Student: An aspartate sits on a loop just past a helix in our target, a histidine triad (HIT) family protein. How does the starting nanobody meet it?

The target sequence is MAEDCIFCRIVAGDIPGRIVAETDHAVAFLDANPLAPGHTLVVPREHYARLDEIPSDEAADLFGAVHDITDSVEAAVDADAVSIGINDGEAAGQEVPHTHVHLVPRFEGDGGGPFHAINPNSEQPSDAELDEIADAIRDA

The starting nanobody is QLQLVESGGGLVQAGGSMRLSCAASGTYKFVSMGWHRQAPGKQRELVAKIVFSYILYDDSVKGRFTISRDNTKNTVYLQMNSLKVEDTAVYYCAARIISDSRKKYWGQGTQVTVSS

Tutor: Every structure and binding effect here is inferred by computation, not observed in an experiment. Numbering runs sequentially along each chain, with no antibody scheme.

That aspartate is the target's Asp78. The binder's Lys49 and Arg96 form salt bridges with it, and its Ser32 adds a hydrogen bond. Other binder residues rest against the target helix from Asp71 to Val77, and against loops carrying Pro37, Phe107 and Asp110.

Student: The first step is S101V in CDR3, where the binder's serine only grazes Ala75 and Ala76 of the target helix. What happens?

Tutor: Predicted affinity increases, and this becomes the working design, the base for further swaps. Val101 settles against both alanines. Their methyl groups offer a small nonpolar surface, which probably suits valine better than a hydroxyl.

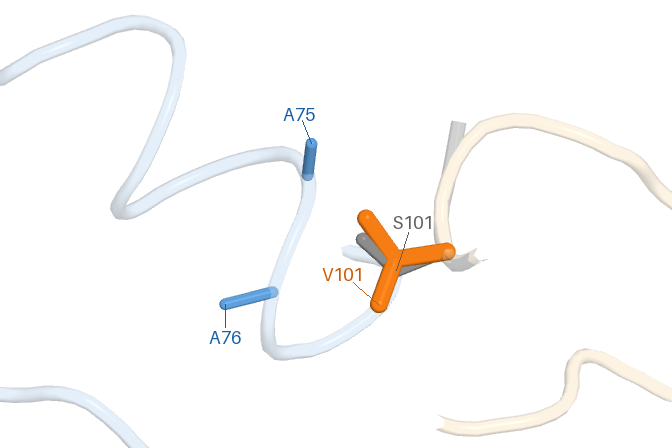
S101V is shown with the old side chain in gray, the new one in orange, and target Ala75 and Ala76 in blue. Dashes in these pictures mark polar contacts in a single prediction; only those that persist from model to model count as bonds in the text.

Student: What about V101N, replacing the valine that now lies on those alanines?

Tutor: That is a poorer predicted binder, so Val101 stays. Asparagine hardly reaches the alanines, although the binder's Val31 picks up a contact with target Asp78. Both polar residues trail valine, suggesting that this patch favors nonpolar contact.

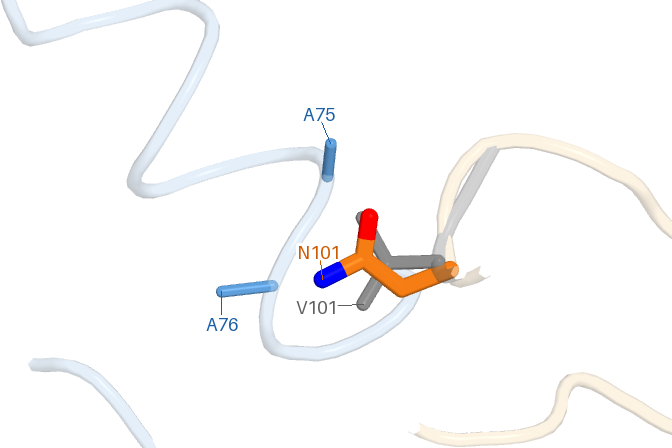
V101N is shown beside target Ala75 and Ala76.

Student: In CDR1, Ser32 touches target Asp78 and hydrogen-bonds to it. How does S32K fare?

Tutor: It is predicted to diminish binding sharply, and serine is kept. The variant has no reliable placement on the target, so its contacts are unknown. Lysine complements aspartate in charge, but it may be too long for a space that serine already spans.

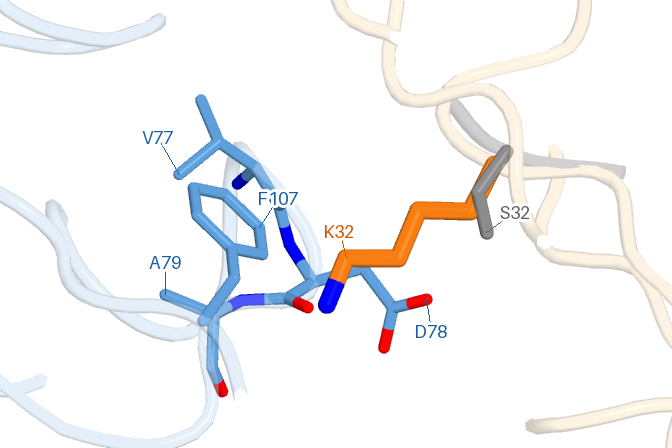
S32K is laid onto the earlier design's pose, near target Val77, Asp78, Ala79 and Phe107.

Student: Leu56 in CDR2 leans on the target's Phe107 and Asp110. What does L56V do?

Tutor: Predicted affinity is about the same, and the working design keeps leucine. Valine holds on to Phe107 but loses Asp110, while the binder's Lys62 gains a hydrogen bond to the backbone of target Gly109. These changes may offset each other, or the Phe107 contact may simply matter most.

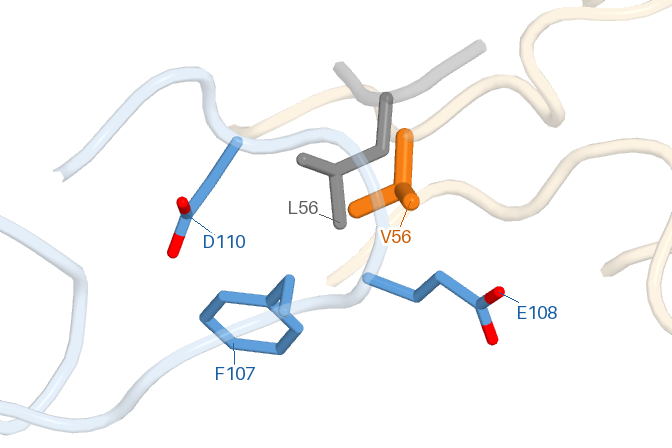
L56V is shown with target Phe107, Glu108 and Asp110.

Student: Also in CDR2, Val51 nestles against target Pro37, Val77 and Phe107. What comes of V51A?

Tutor: The modelled interface deteriorates severely, and the swap is dropped. No dependable bound arrangement emerges. Removing two methyl groups plausibly leaves a gap among those three nonpolar target residues.

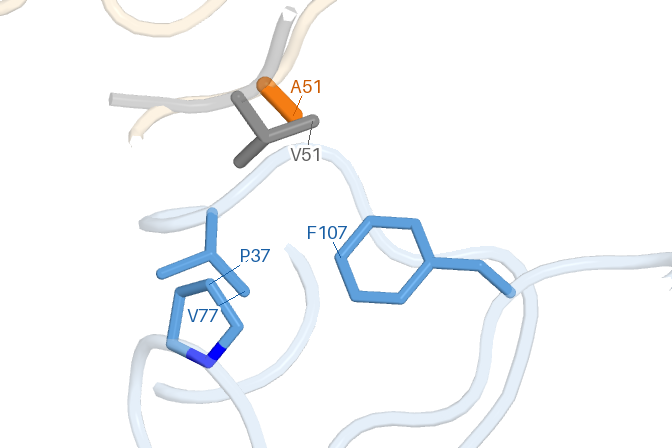
V51A is shown among target Pro37, Val77 and Phe107.

Student: And V51Y, in place of that same valine among the same neighbors?

Tutor: This is computed to be strongly unfavorable too, so Val51 remains. Again the binder cannot be placed with confidence. With a smaller and a larger residue both doing badly, the likely explanation is a snug space that alanine underfills and tyrosine overfills.

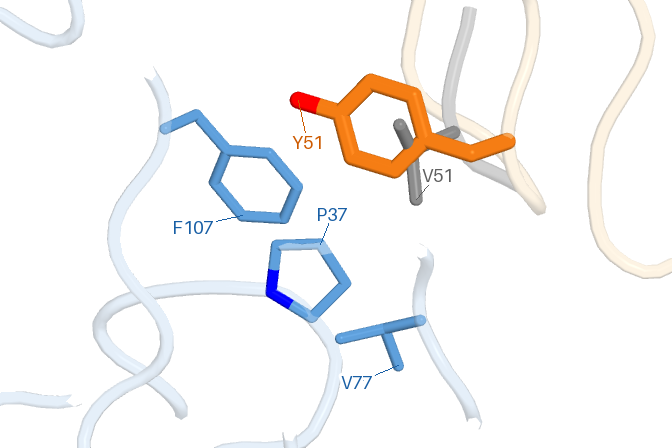
V51Y is shown among target Pro37, Val77 and Phe107.

Student: In the working design, Val31 of CDR1 touches target Val77. What is the result of V31Y?

Tutor: Predicted affinity decreases steeply, and valine stays. The complex is too uncertain to assign contacts, but a bulky aromatic ring may not fit against the end of the target helix.

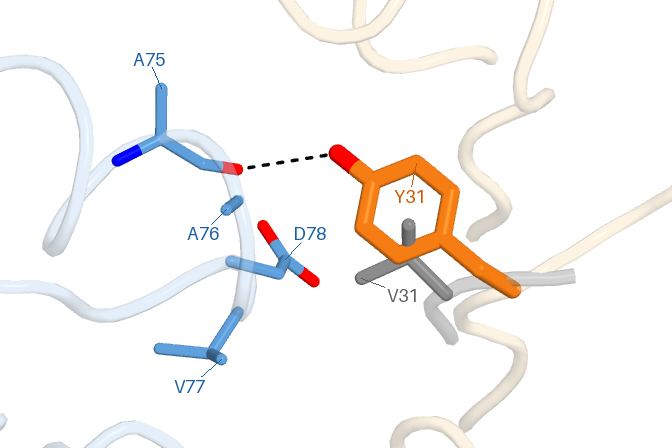
V31Y is shown with target Ala75, Ala76, Val77 and Asp78.

Student: How about V31K, at that same contact with target Val77?

Tutor: It is a far poorer predicted binder and is set aside. It also lacks a trustworthy pose. Lysine is more flexible than tyrosine, but still much longer than valine, and it might pay a further price for bringing charge to a nonpolar contact.

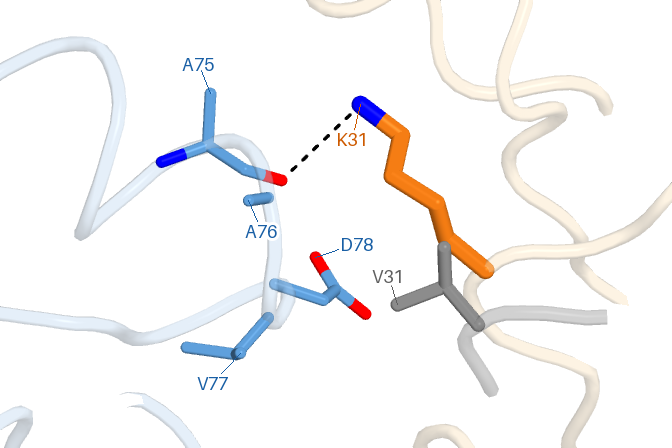
V31K is shown with target Ala75, Ala76, Val77 and Asp78.

Student: Tyr54 in CDR2 now lies against the target's Pro37 and Phe107. Where does Y54L lead?

Tutor: The modelled interface improves, and Leu54 joins the working design. It touches the same two residues, while the binder's Lys49 loses its contact with Phe107. The contacts alone don't explain the gain, though a compact, wholly nonpolar side chain may fit those rings more comfortably.

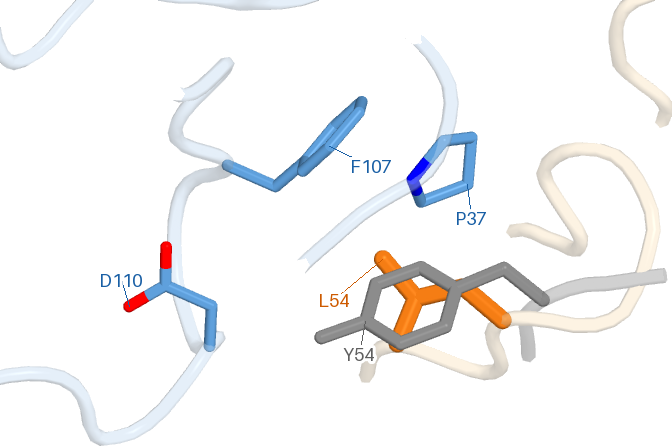
Y54L is shown with target Pro37, Phe107 and Asp110.

Student: Lys104 in CDR3 makes no consistent contact with the target. What follows from K104R?

Tutor: Predicted binding is essentially unchanged, so the swap is not adopted. Arg104 does form a salt bridge with target Asp78. That aspartate already pairs with the binder's Lys49 and Arg96, so another positive partner may add little.

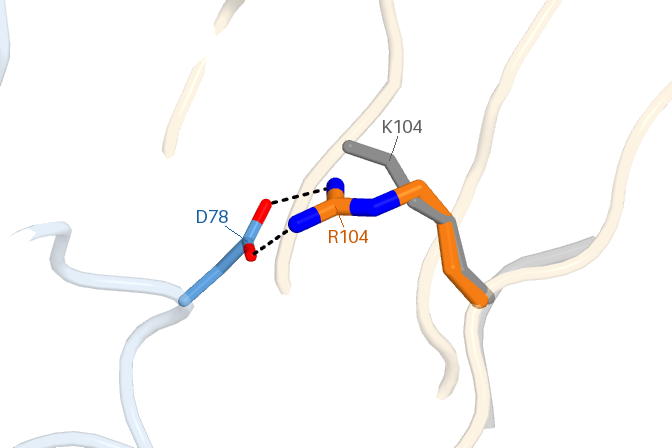
K104R is shown with target Asp78.

Student: Asp58 in CDR2 sits close to the target's Glu108. What does D58R bring?

Tutor: It is predicted to boost binding and is carried forward. Arg58 forms a salt bridge with Glu108. The swap probably helps in two ways, removing repulsion between negative side chains and putting an attraction in its place.

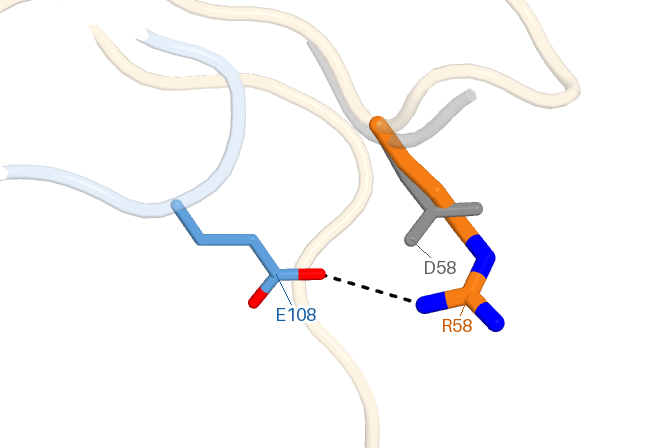
D58R is shown with target Glu108.

Student: With Arg58 present, Lys104 still has no regular target partner. How does K104R do in this setting?

Tutor: It is computed to be roughly neutral, and the working design retains lysine. The salt bridge to target Asp78 appears again. Pairing charges means stripping some water from them, which could cancel the benefit.

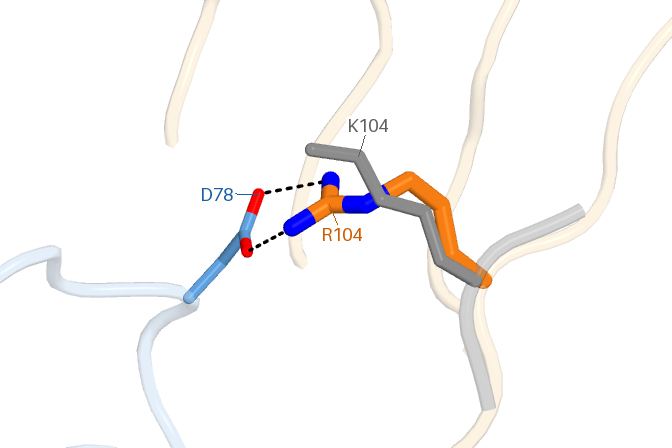
K104R is shown beside target Asp78.

Student: The next step pairs S32H with V101I. The serine hydrogen-bonds to target Asp78, and the valine covers target Ala75 and Ala76. What is the outcome?

Tutor: Predicted affinity decreases greatly, and neither swap is kept. There is no credible pose to inspect, and the two effects cannot be separated. Crowding by histidine would agree with the S32K result, but isoleucine could contribute too.

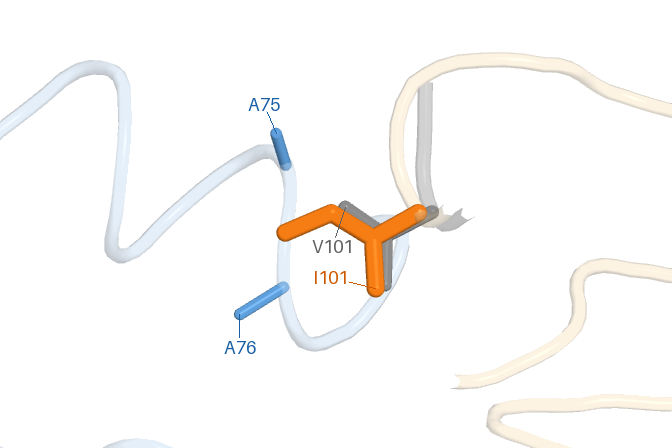
V101I is shown with target Ala75 and Ala76.

Student: What about R96K together with K104R? In CDR3, Arg96 touches target Asp78 and forms a salt bridge with it, while Lys104 has no lasting contact.

Tutor: The pair gives a better predicted binder, and both swaps enter the working design. Lys96 preserves the packing and the salt bridge, and Arg104 adds its own bridge to Asp78. Since K104R alone changes little, R96K seems to matter, either by itself or in combination. Perhaps the slimmer lysine lets the two share the aspartate more easily, but R96K is not tested alone.

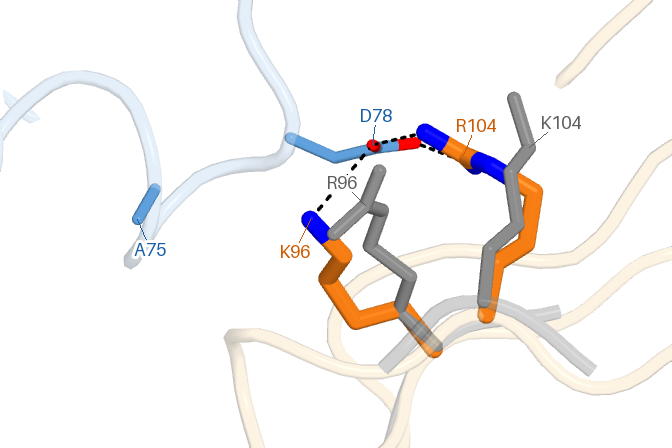
R96K and K104R are shown with target Ala75 and Asp78.

Student: Back in CDR1, Val31 still rests on target Val77. What happens with V31L?

Tutor: The swap is computed to be unfavorable, so valine is retained. Leucine touches more of the target, reaching Ala76 and Asp78 as well as Val77, but that may reflect crowding. Limited room would fit all three replacements, with leucine tolerated better than tyrosine or lysine.

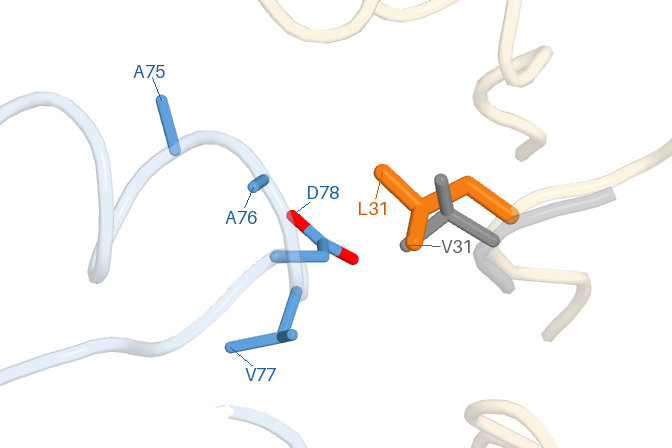
V31L is shown with target Ala75, Ala76, Val77 and Asp78.

Student: Another step combines S32H and R58N. Ser32 hydrogen-bonds to target Asp78, and Arg58 pairs with target Glu108. How does it turn out?

Tutor: The modelled interface deteriorates badly, and both swaps are discarded. The binder's position is unresolved. Histidine at 32 is common to two heavy losses, which makes it a suspect, but it is never isolated, and asparagine at 58 also gives up the charge that pairs with Glu108.

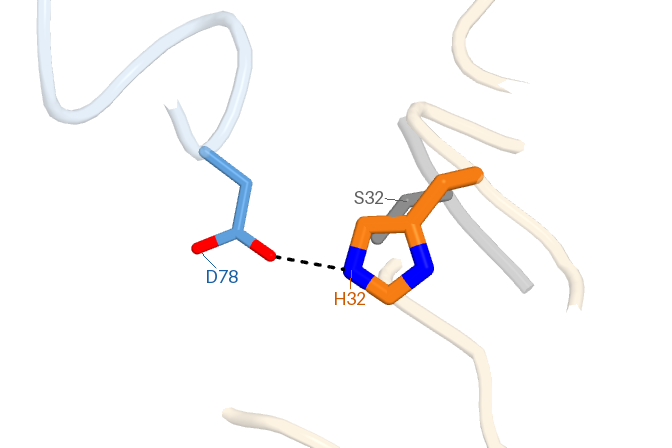
S32H is shown with target Asp78.

Student: Lys49 in CDR2 makes a salt bridge with target Asp78 and a hydrogen bond to its backbone. What does K49V do?

Tutor: It is predicted to diminish binding greatly, so Lys49 stays. Valine makes no stable target contact, and the binder's Lys62 loses its hydrogen bond to the backbone of target Gly109. A short nonpolar side chain can replace neither of lysine's bonds, and the loss nearby suggests that Lys49 also helps position the binder.

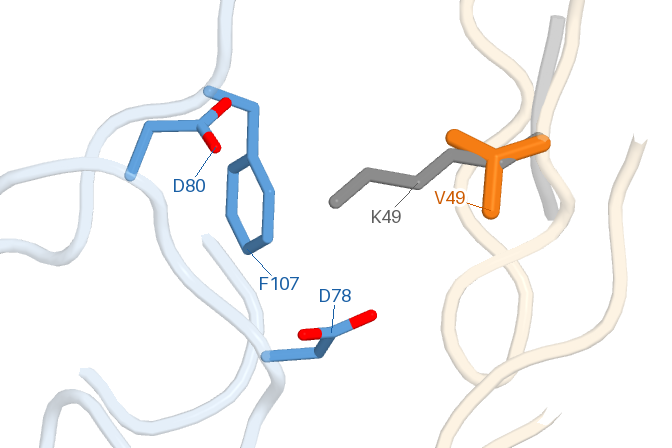
K49V is shown with target Asp78, Asp80 and Phe107.

Student: Which design comes out best overall?

Tutor: The one carrying Y54L, D58R, R96K, S101V and K104R. It is a far better predicted binder than the start, and its interface is modelled with confidence.

Its sequence is QLQLVESGGGLVQAGGSMRLSCAASGTYKFVSMGWHRQAPGKQRELVAKIVFSLILYRDSVKGRFTISRDNTKNTVYLQMNSLKVEDTAVYYCAAKIISDVRKRYWGQGTQVTVSS

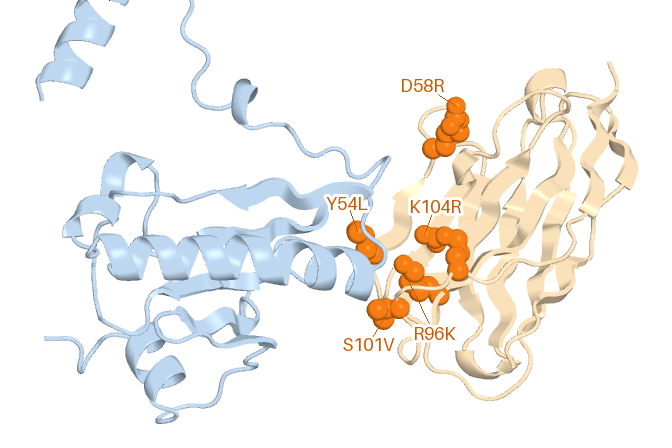
The whole final complex is shown with the target in pale blue, the binder in pale orange, and side chains that differ from the start as orange spheres.

Student: So what does this target want from a binder?

Tutor: The predictions favor surrounding target Asp78 with a small hydrogen-bonding serine at binder position 32 and positive side chains, above all Lys49. Lys96 and Arg104 help as a pair, though Arg104 alone adds little. Positive charge also suits the other acidic residues, with binder Arg58 facing target Glu108 and the unvaried binder Arg102 facing target Asp71.

On the nonpolar surfaces, they favor moderately sized aliphatic residues. The binder's Val31 and Val101 lie on the target helix, joined by Phe52, while its Val51, Leu54 and Leu56 gather around target Phe107. Valine does about as well at 56.

They disfavor enlarging Val31, shrinking or enlarging Val51, polar residues at 101, negative charge at 58, and a short nonpolar residue at 49. Lysine at 32 is also one to avoid, and probably other bulky residues there. In these models, an extra contact or a complementary charge seems to help only when the side chain fits its surroundings.